# Editing a minibinder against Darcynin

The target is the bacterial protein Darcynin.

Target sequence: MTATTELNHVYFMLLKTTASWLQIPTLQRFEFIDEIIKPILDRHPAVKMRFFDSEAFLGRFTDVMRWETADIKEYQALVEQLRETLFWGTYFEIVEIVPASENAYAIFNEVSSISELVK

Starting binder: VNLTPQEKQDAILAKLMKKMIDSFQEDAKANGLDTEAQLQDVADFTTNNLFKLLRLSPESQRTITKLLKEMQ

This is the structural model for those sequences.
């Protein structure tokens, strides 16, 4: 029903930075991003990523990655490749992935009234 | 004038980051994002992501930003 309108999907990946990431020198962190992460991103140019420092620190997570794409299959393929690297579980703990379009859709559209949001 | 160890690292990072930014801008051009404003957005986006992922201090961020502008 939305075939004529580009639908952007957003995924918030809630991360906890590990000691392993923090203990390696900064240039080695860059090398990991350049040699391991960037090629994965290059294979999926339709997926955009933005990294945020979390203001809600010191709990379940320390950082948030926002992934955005009009093509969910590209995001899924990217994530499958990311799972095979030291990013996943060694340098960062993946605490939770929140599908913002689905969760925003579920919260926003399922409740679809202001009175439900206020309650 | 002698550079501190941190200033030397920031200079190395700026050069490496410039190469990565160029690569992302080429990818953007290949996908039809080729206006000056669009390419600048790609550079800014890439730079901000790297600053946070690498855990760079505000001082290093300012230094690298200045160096990247000088490389344009």

All structures and binding effects here are computed estimates, and none has been tested experimentally.

## 1. L to M at position 53

Changing L to M at position 53, in the binder's second helix, is predicted to be highly advantageous. Both residues rest against target I33 and F51 and make a backbone hydrogen bond to target W21. With the contacts unchanged, one inference is that flexible, unbranched methionine fits this hydrophobic site better. M53 is carried forward.

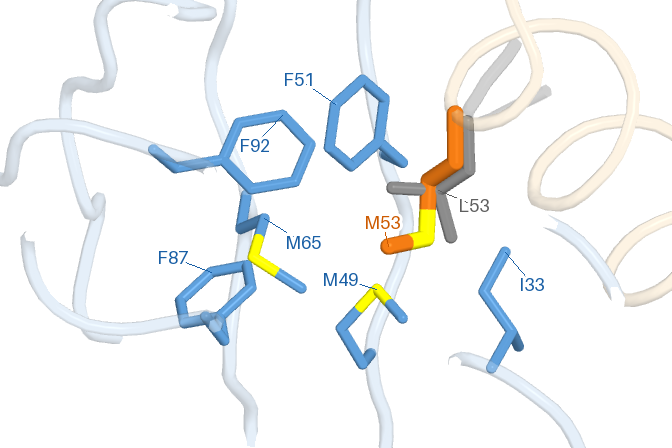
L to M at position 53, with the old side chain in gray, the new one in orange and target residues, including I33 and F51, in blue. The close-ups each come from a single predicted structure, whose polar contacts are dashed; a bond that most other predictions lack is treated as absent in the text.

## 2. D to I at position 27

D to I at position 27, in the first helix, is strongly disfavored by the calculation. Binder D27 sits near target D42, so removing a like charge looks attractive, yet the variant has no reliable bound pose. The contacts do not explain this, and D27 stays.

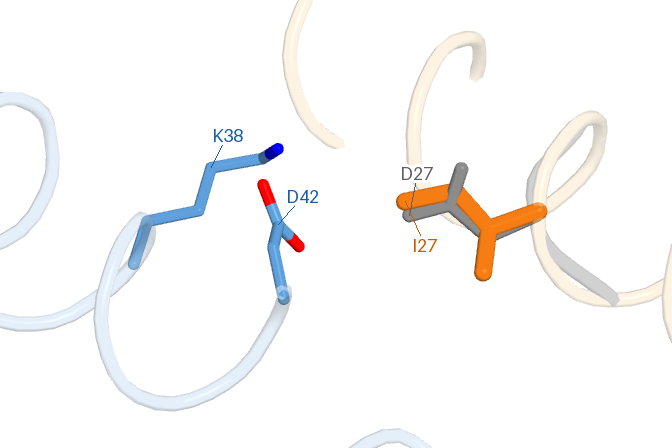
D to I at position 27, overlaid on the earlier pose beside target K38 and D42.

## 3. M to I at position 53

M to I at position 53 is expected to hurt badly. Binder M53 nestles against target I33 and F51, whereas the isoleucine variant cannot be placed with confidence. Since leucine also makes those contacts, the trouble may be isoleucine's branching next to the backbone. M53 is retained.

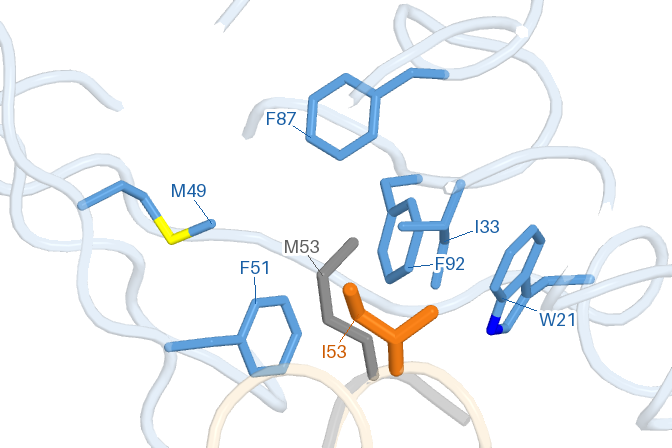
M to I at position 53, overlaid on the earlier pose near target W21, I33 and F51.

## 4. F to N at position 45

With F to N at position 45, in the second helix, the design is predicted to bind more tightly. Phenylalanine leans on target R50, while asparagine hydrogen bonds to R50 and to the backbone of target M49. This strand probably prefers a polar partner. N45 joins the running best.

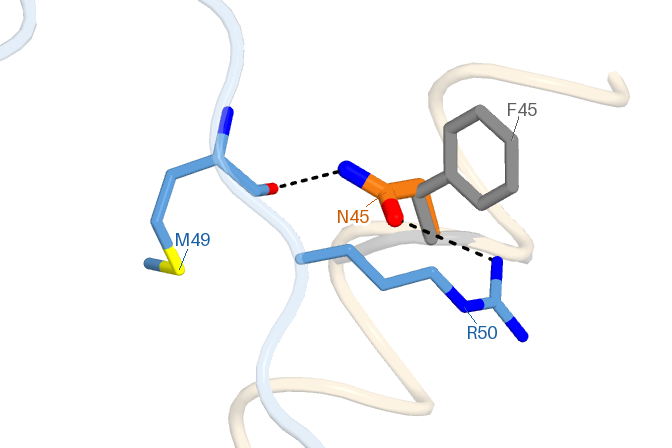
F to N at position 45, with target M49 and R50.

## 5. L to W at position 54

L to W at position 54, at the end of the second helix, has a large negative predicted effect. Leucine sits among target R29, F30 and I33, with a backbone hydrogen bond to R29. Tryptophan yields no dependable pose, perhaps because its bulky rings overfill the space. L54 stays.

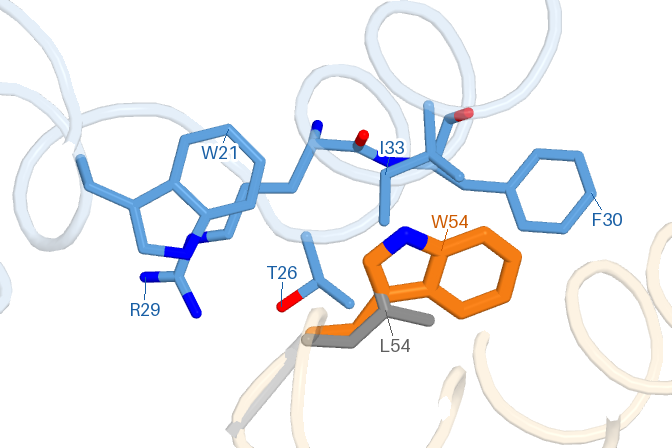
L to W at position 54, overlaid on the earlier pose near target R29, F30 and I33.

## 6. Q to N at position 9

Q to N at position 9, early in the first helix, is predicted to be tolerated, with no clear gain. Asparagine keeps the contact with target L27 and adds a hydrogen bond to target T26. Binder R55 and L56 also pick up target L22 and T26, respectively. Extra contacts need not improve a design, and Q9 remains.

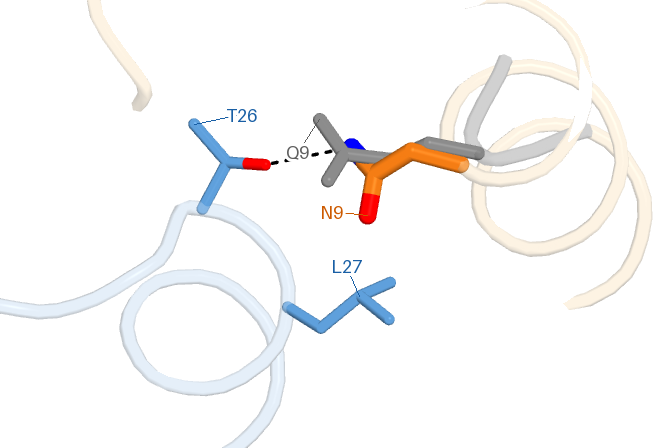
Q to N at position 9, with target T26 and L27.

## 7. I to E at position 12

The calculation favors I to E at position 12, in the first helix. Either side chain lies against target L27, and binder M17 loses its contact with target F30, so the contacts offer no clear reason for the gain. Glutamate generally suits a helix better than isoleucine does, which may contribute. E12 is carried forward.

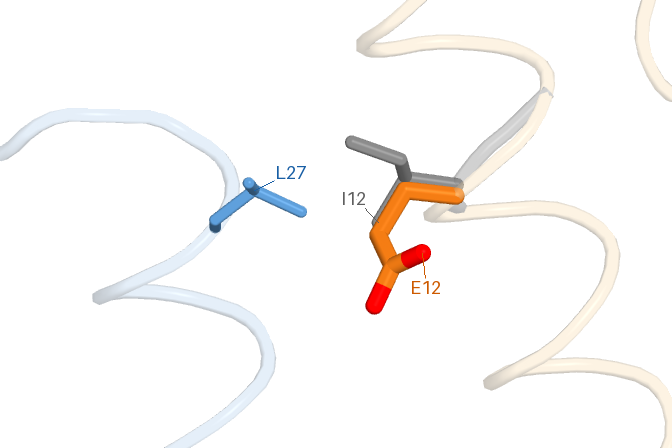
I to E at position 12, with target L27.

## 8. L to S at position 13

L to S at position 13, in the first helix, is predicted to be very damaging. Leucine spans target L27 and F30, but serine reaches only F30. Binder M20 also loses target K38, and binder L50 loses target F30. A small polar residue probably covers this hydrophobic patch poorly, and L13 is kept.

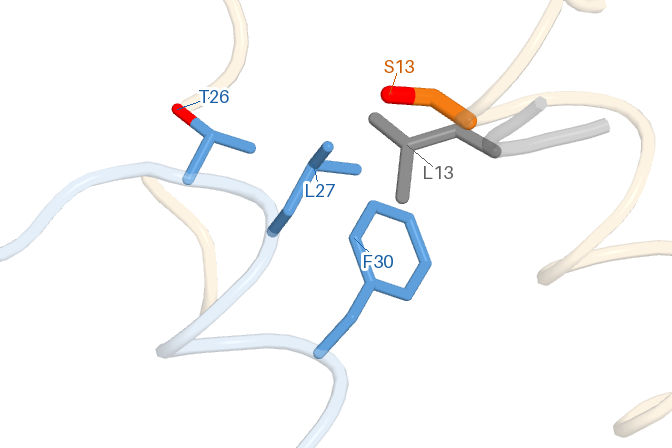
L to S at position 13, with target T26, L27 and F30.

## 9. L to V at position 54

After L to V at position 54, the design is predicted to bind far more weakly. Valine keeps the contacts with target R29 and F30 but falls short of I33. Binder M20 loses target F30, and new contacts from binder M17, F24 and L56 do not compensate. Together with tryptophan, this suggests a site sized for leucine, which stays.

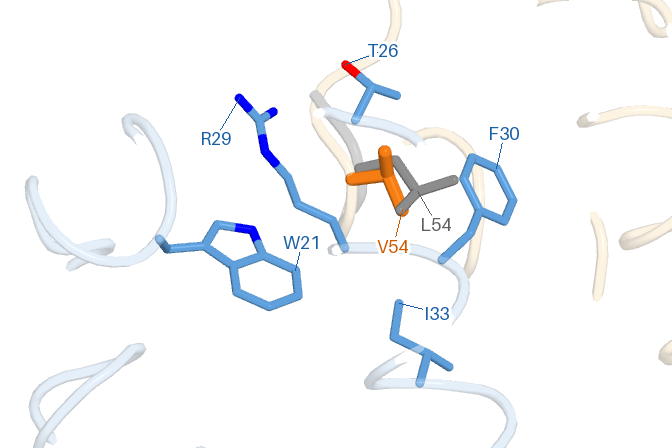
L to V at position 54, with target R29, F30 and I33.

## 10. S to Q at position 23

S to Q at position 23, in the first helix, has a neutral predicted effect. Serine's hydrogen bond to target K38 gives way to packing against the same lysine, apparently an even trade. The running best keeps S23.

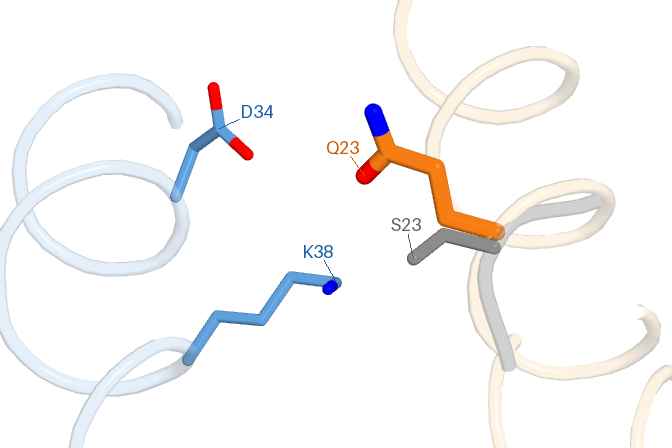
S to Q at position 23, with target D34 and K38.

## 11. L to F at position 16

L to F at position 16, in the first helix, is expected neither to help nor to hurt. Leucine touches target F30, and the larger ring reaches target L27 too. Binder M17 regains F30 while binder E12 loses L27, so the packing may simply be redistributed. L16 remains.

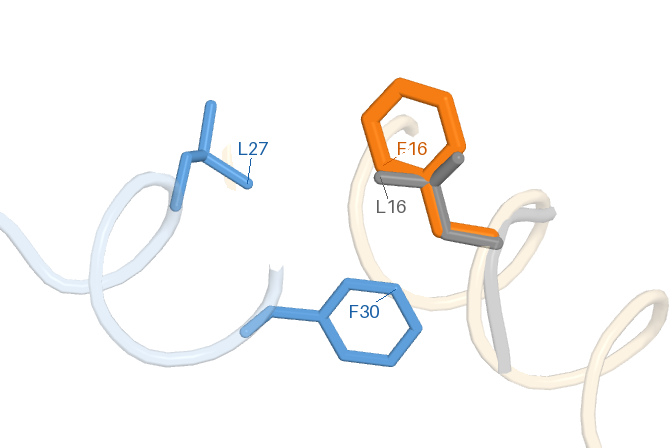
L to F at position 16, with target L27 and F30.

## 12. S to D at position 23

S to D at position 23 leaves the prediction about level. An acid might be expected to pair with target K38, but the modeled aspartate only rests against it, losing serine's hydrogen bond without forming a salt bridge. The edit is not kept.

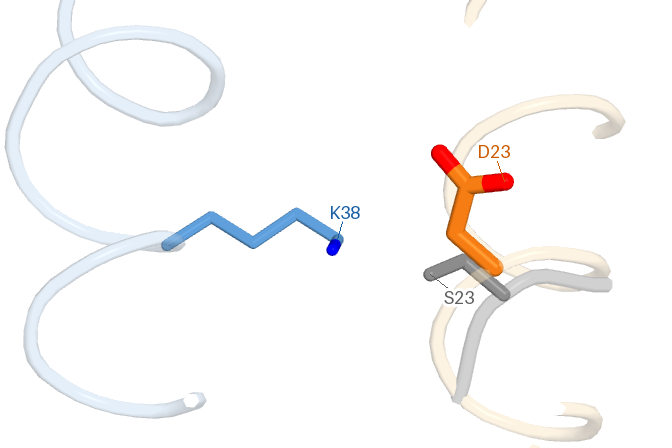
S to D at position 23, with target K38.

## 13. L to K at position 16

L to K at position 16 is neither favored nor disfavored by the calculation. Lysine preserves the contact with target F30 and adds a salt bridge to target E31, while binder M17 regains F30. The cost of pulling water off the charges may offset their attraction. L16 stays.

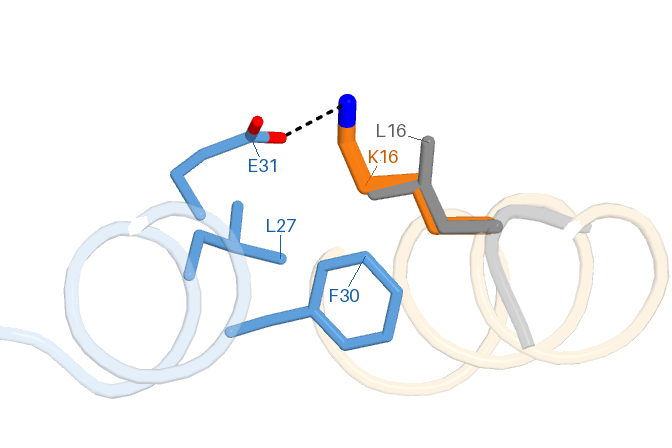
L to K at position 16, with target L27, F30 and E31.

## 14. Q to H at position 9

With Q to H at position 9, predicted binding is essentially unchanged. In the running best, glutamine only grazes target T26 and L27. Histidine meets both more fully, and binder M17 regains target F30. As with asparagine, added contact here brings no clear benefit, and Q9 is retained.

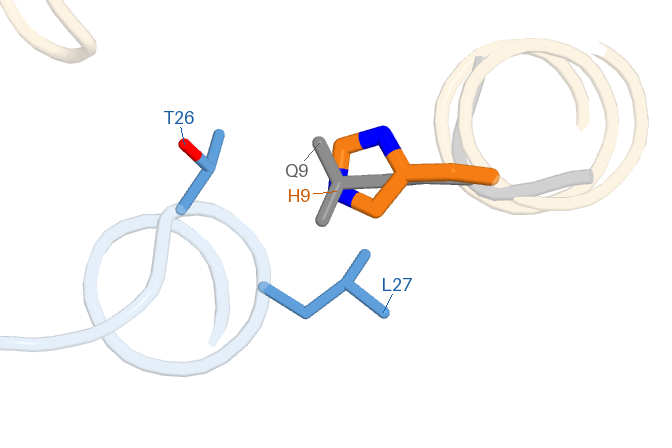
Q to H at position 9, with target T26 and L27.

## 15. S to T at position 23

S to T at position 23 is predicted to be tolerated but no better. Despite its hydroxyl, threonine lies against target K38 without serine's hydrogen bond. Glutamine and aspartate behave similarly, so that bond appears replaceable. S23 remains.

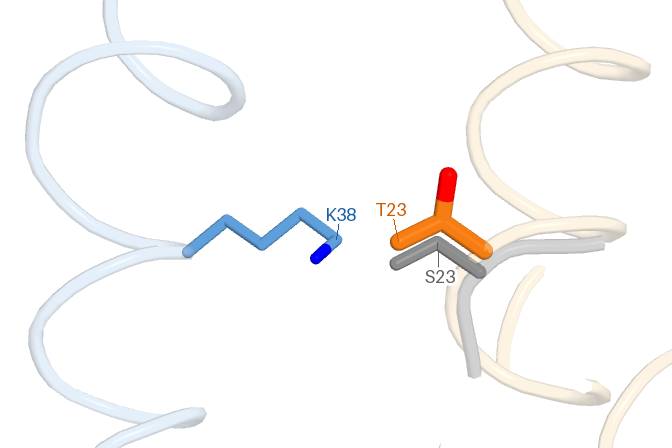
S to T at position 23, with target K38.

## 16. N to M at position 31

N to M at position 31, late in the first helix, makes little difference to the prediction. Asparagine hardly reaches P45 in a target loop, whereas methionine settles against it. The contact may be too peripheral to matter, and N31 stays.

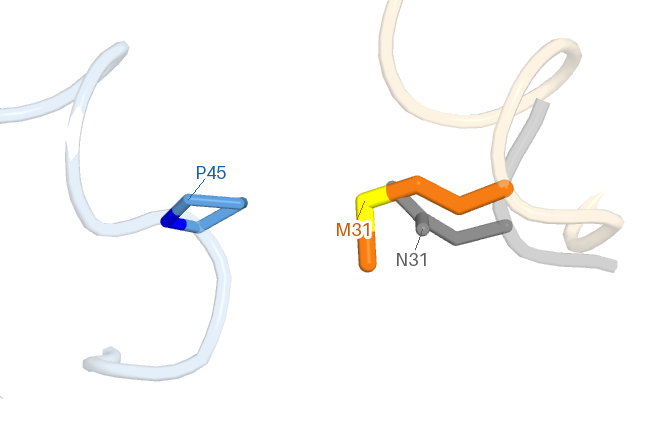
N to M at position 31, with target P45.

## 17. E to M at position 12

E to M at position 12 is predicted to be neutral. Both side chains contact target L27. Since uncharged methionine does about as well, glutamate's advantage over isoleucine probably owes more to shape or helix preference than to charge. E12 is kept.

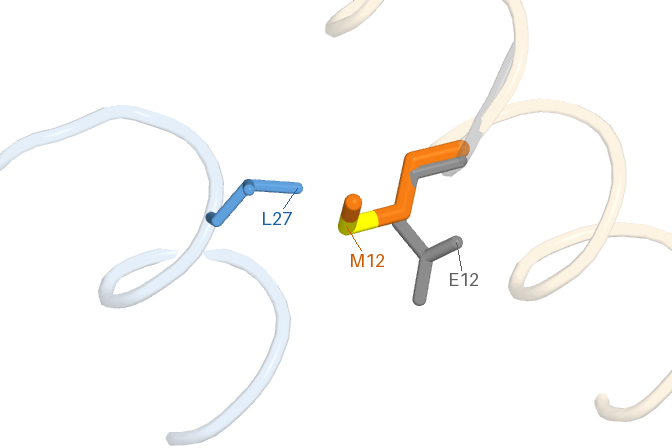
E to M at position 12, with target L27.

## What the predictions favor against Darcynin

The best design combines L to M at position 53, F to N at position 45 and I to E at position 12. It is strongly favored over the start by the calculation, and its interface is modeled with confidence.

Final binder: VNLTPQEKQDAELAKLMKKMIDSFQEDAKANGLDTEAQLQDVADNTTNNLFKMLRLSPESQRTITKLLKEMQ

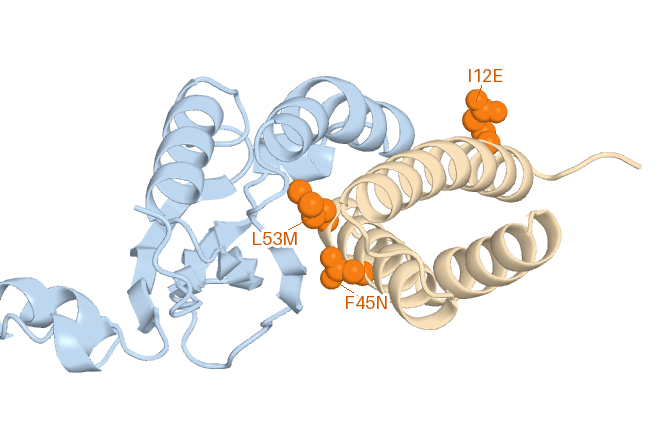
The final complex, with the target in pale blue, the binder in pale orange and side chains that differ from the start as orange spheres.

The predictions favor closely fitted hydrophobic side chains over target L27, F30, I33 and F51. Among the variants tried, that means leucine at binder positions 13 and 54 and methionine at 53. Binder M20 and L50 share this surface, though neither is varied.

Along the target's strands, the predictions favor polar partners. Binder N45 hydrogen bonds to target M49 and R50. The unedited binder N48 and N49 bond to the target backbone nearby, and binder R55 engages target T17 and D63.

Binder positions 9, 16, 23 and 31 accept the substitutions tried without clear gain, and position 12 does well with glutamate or methionine. The calculation argues against serine at 13, isoleucine at 53, and valine or tryptophan at 54. It also disfavors replacing binder D27 with isoleucine, despite the nearby like charge.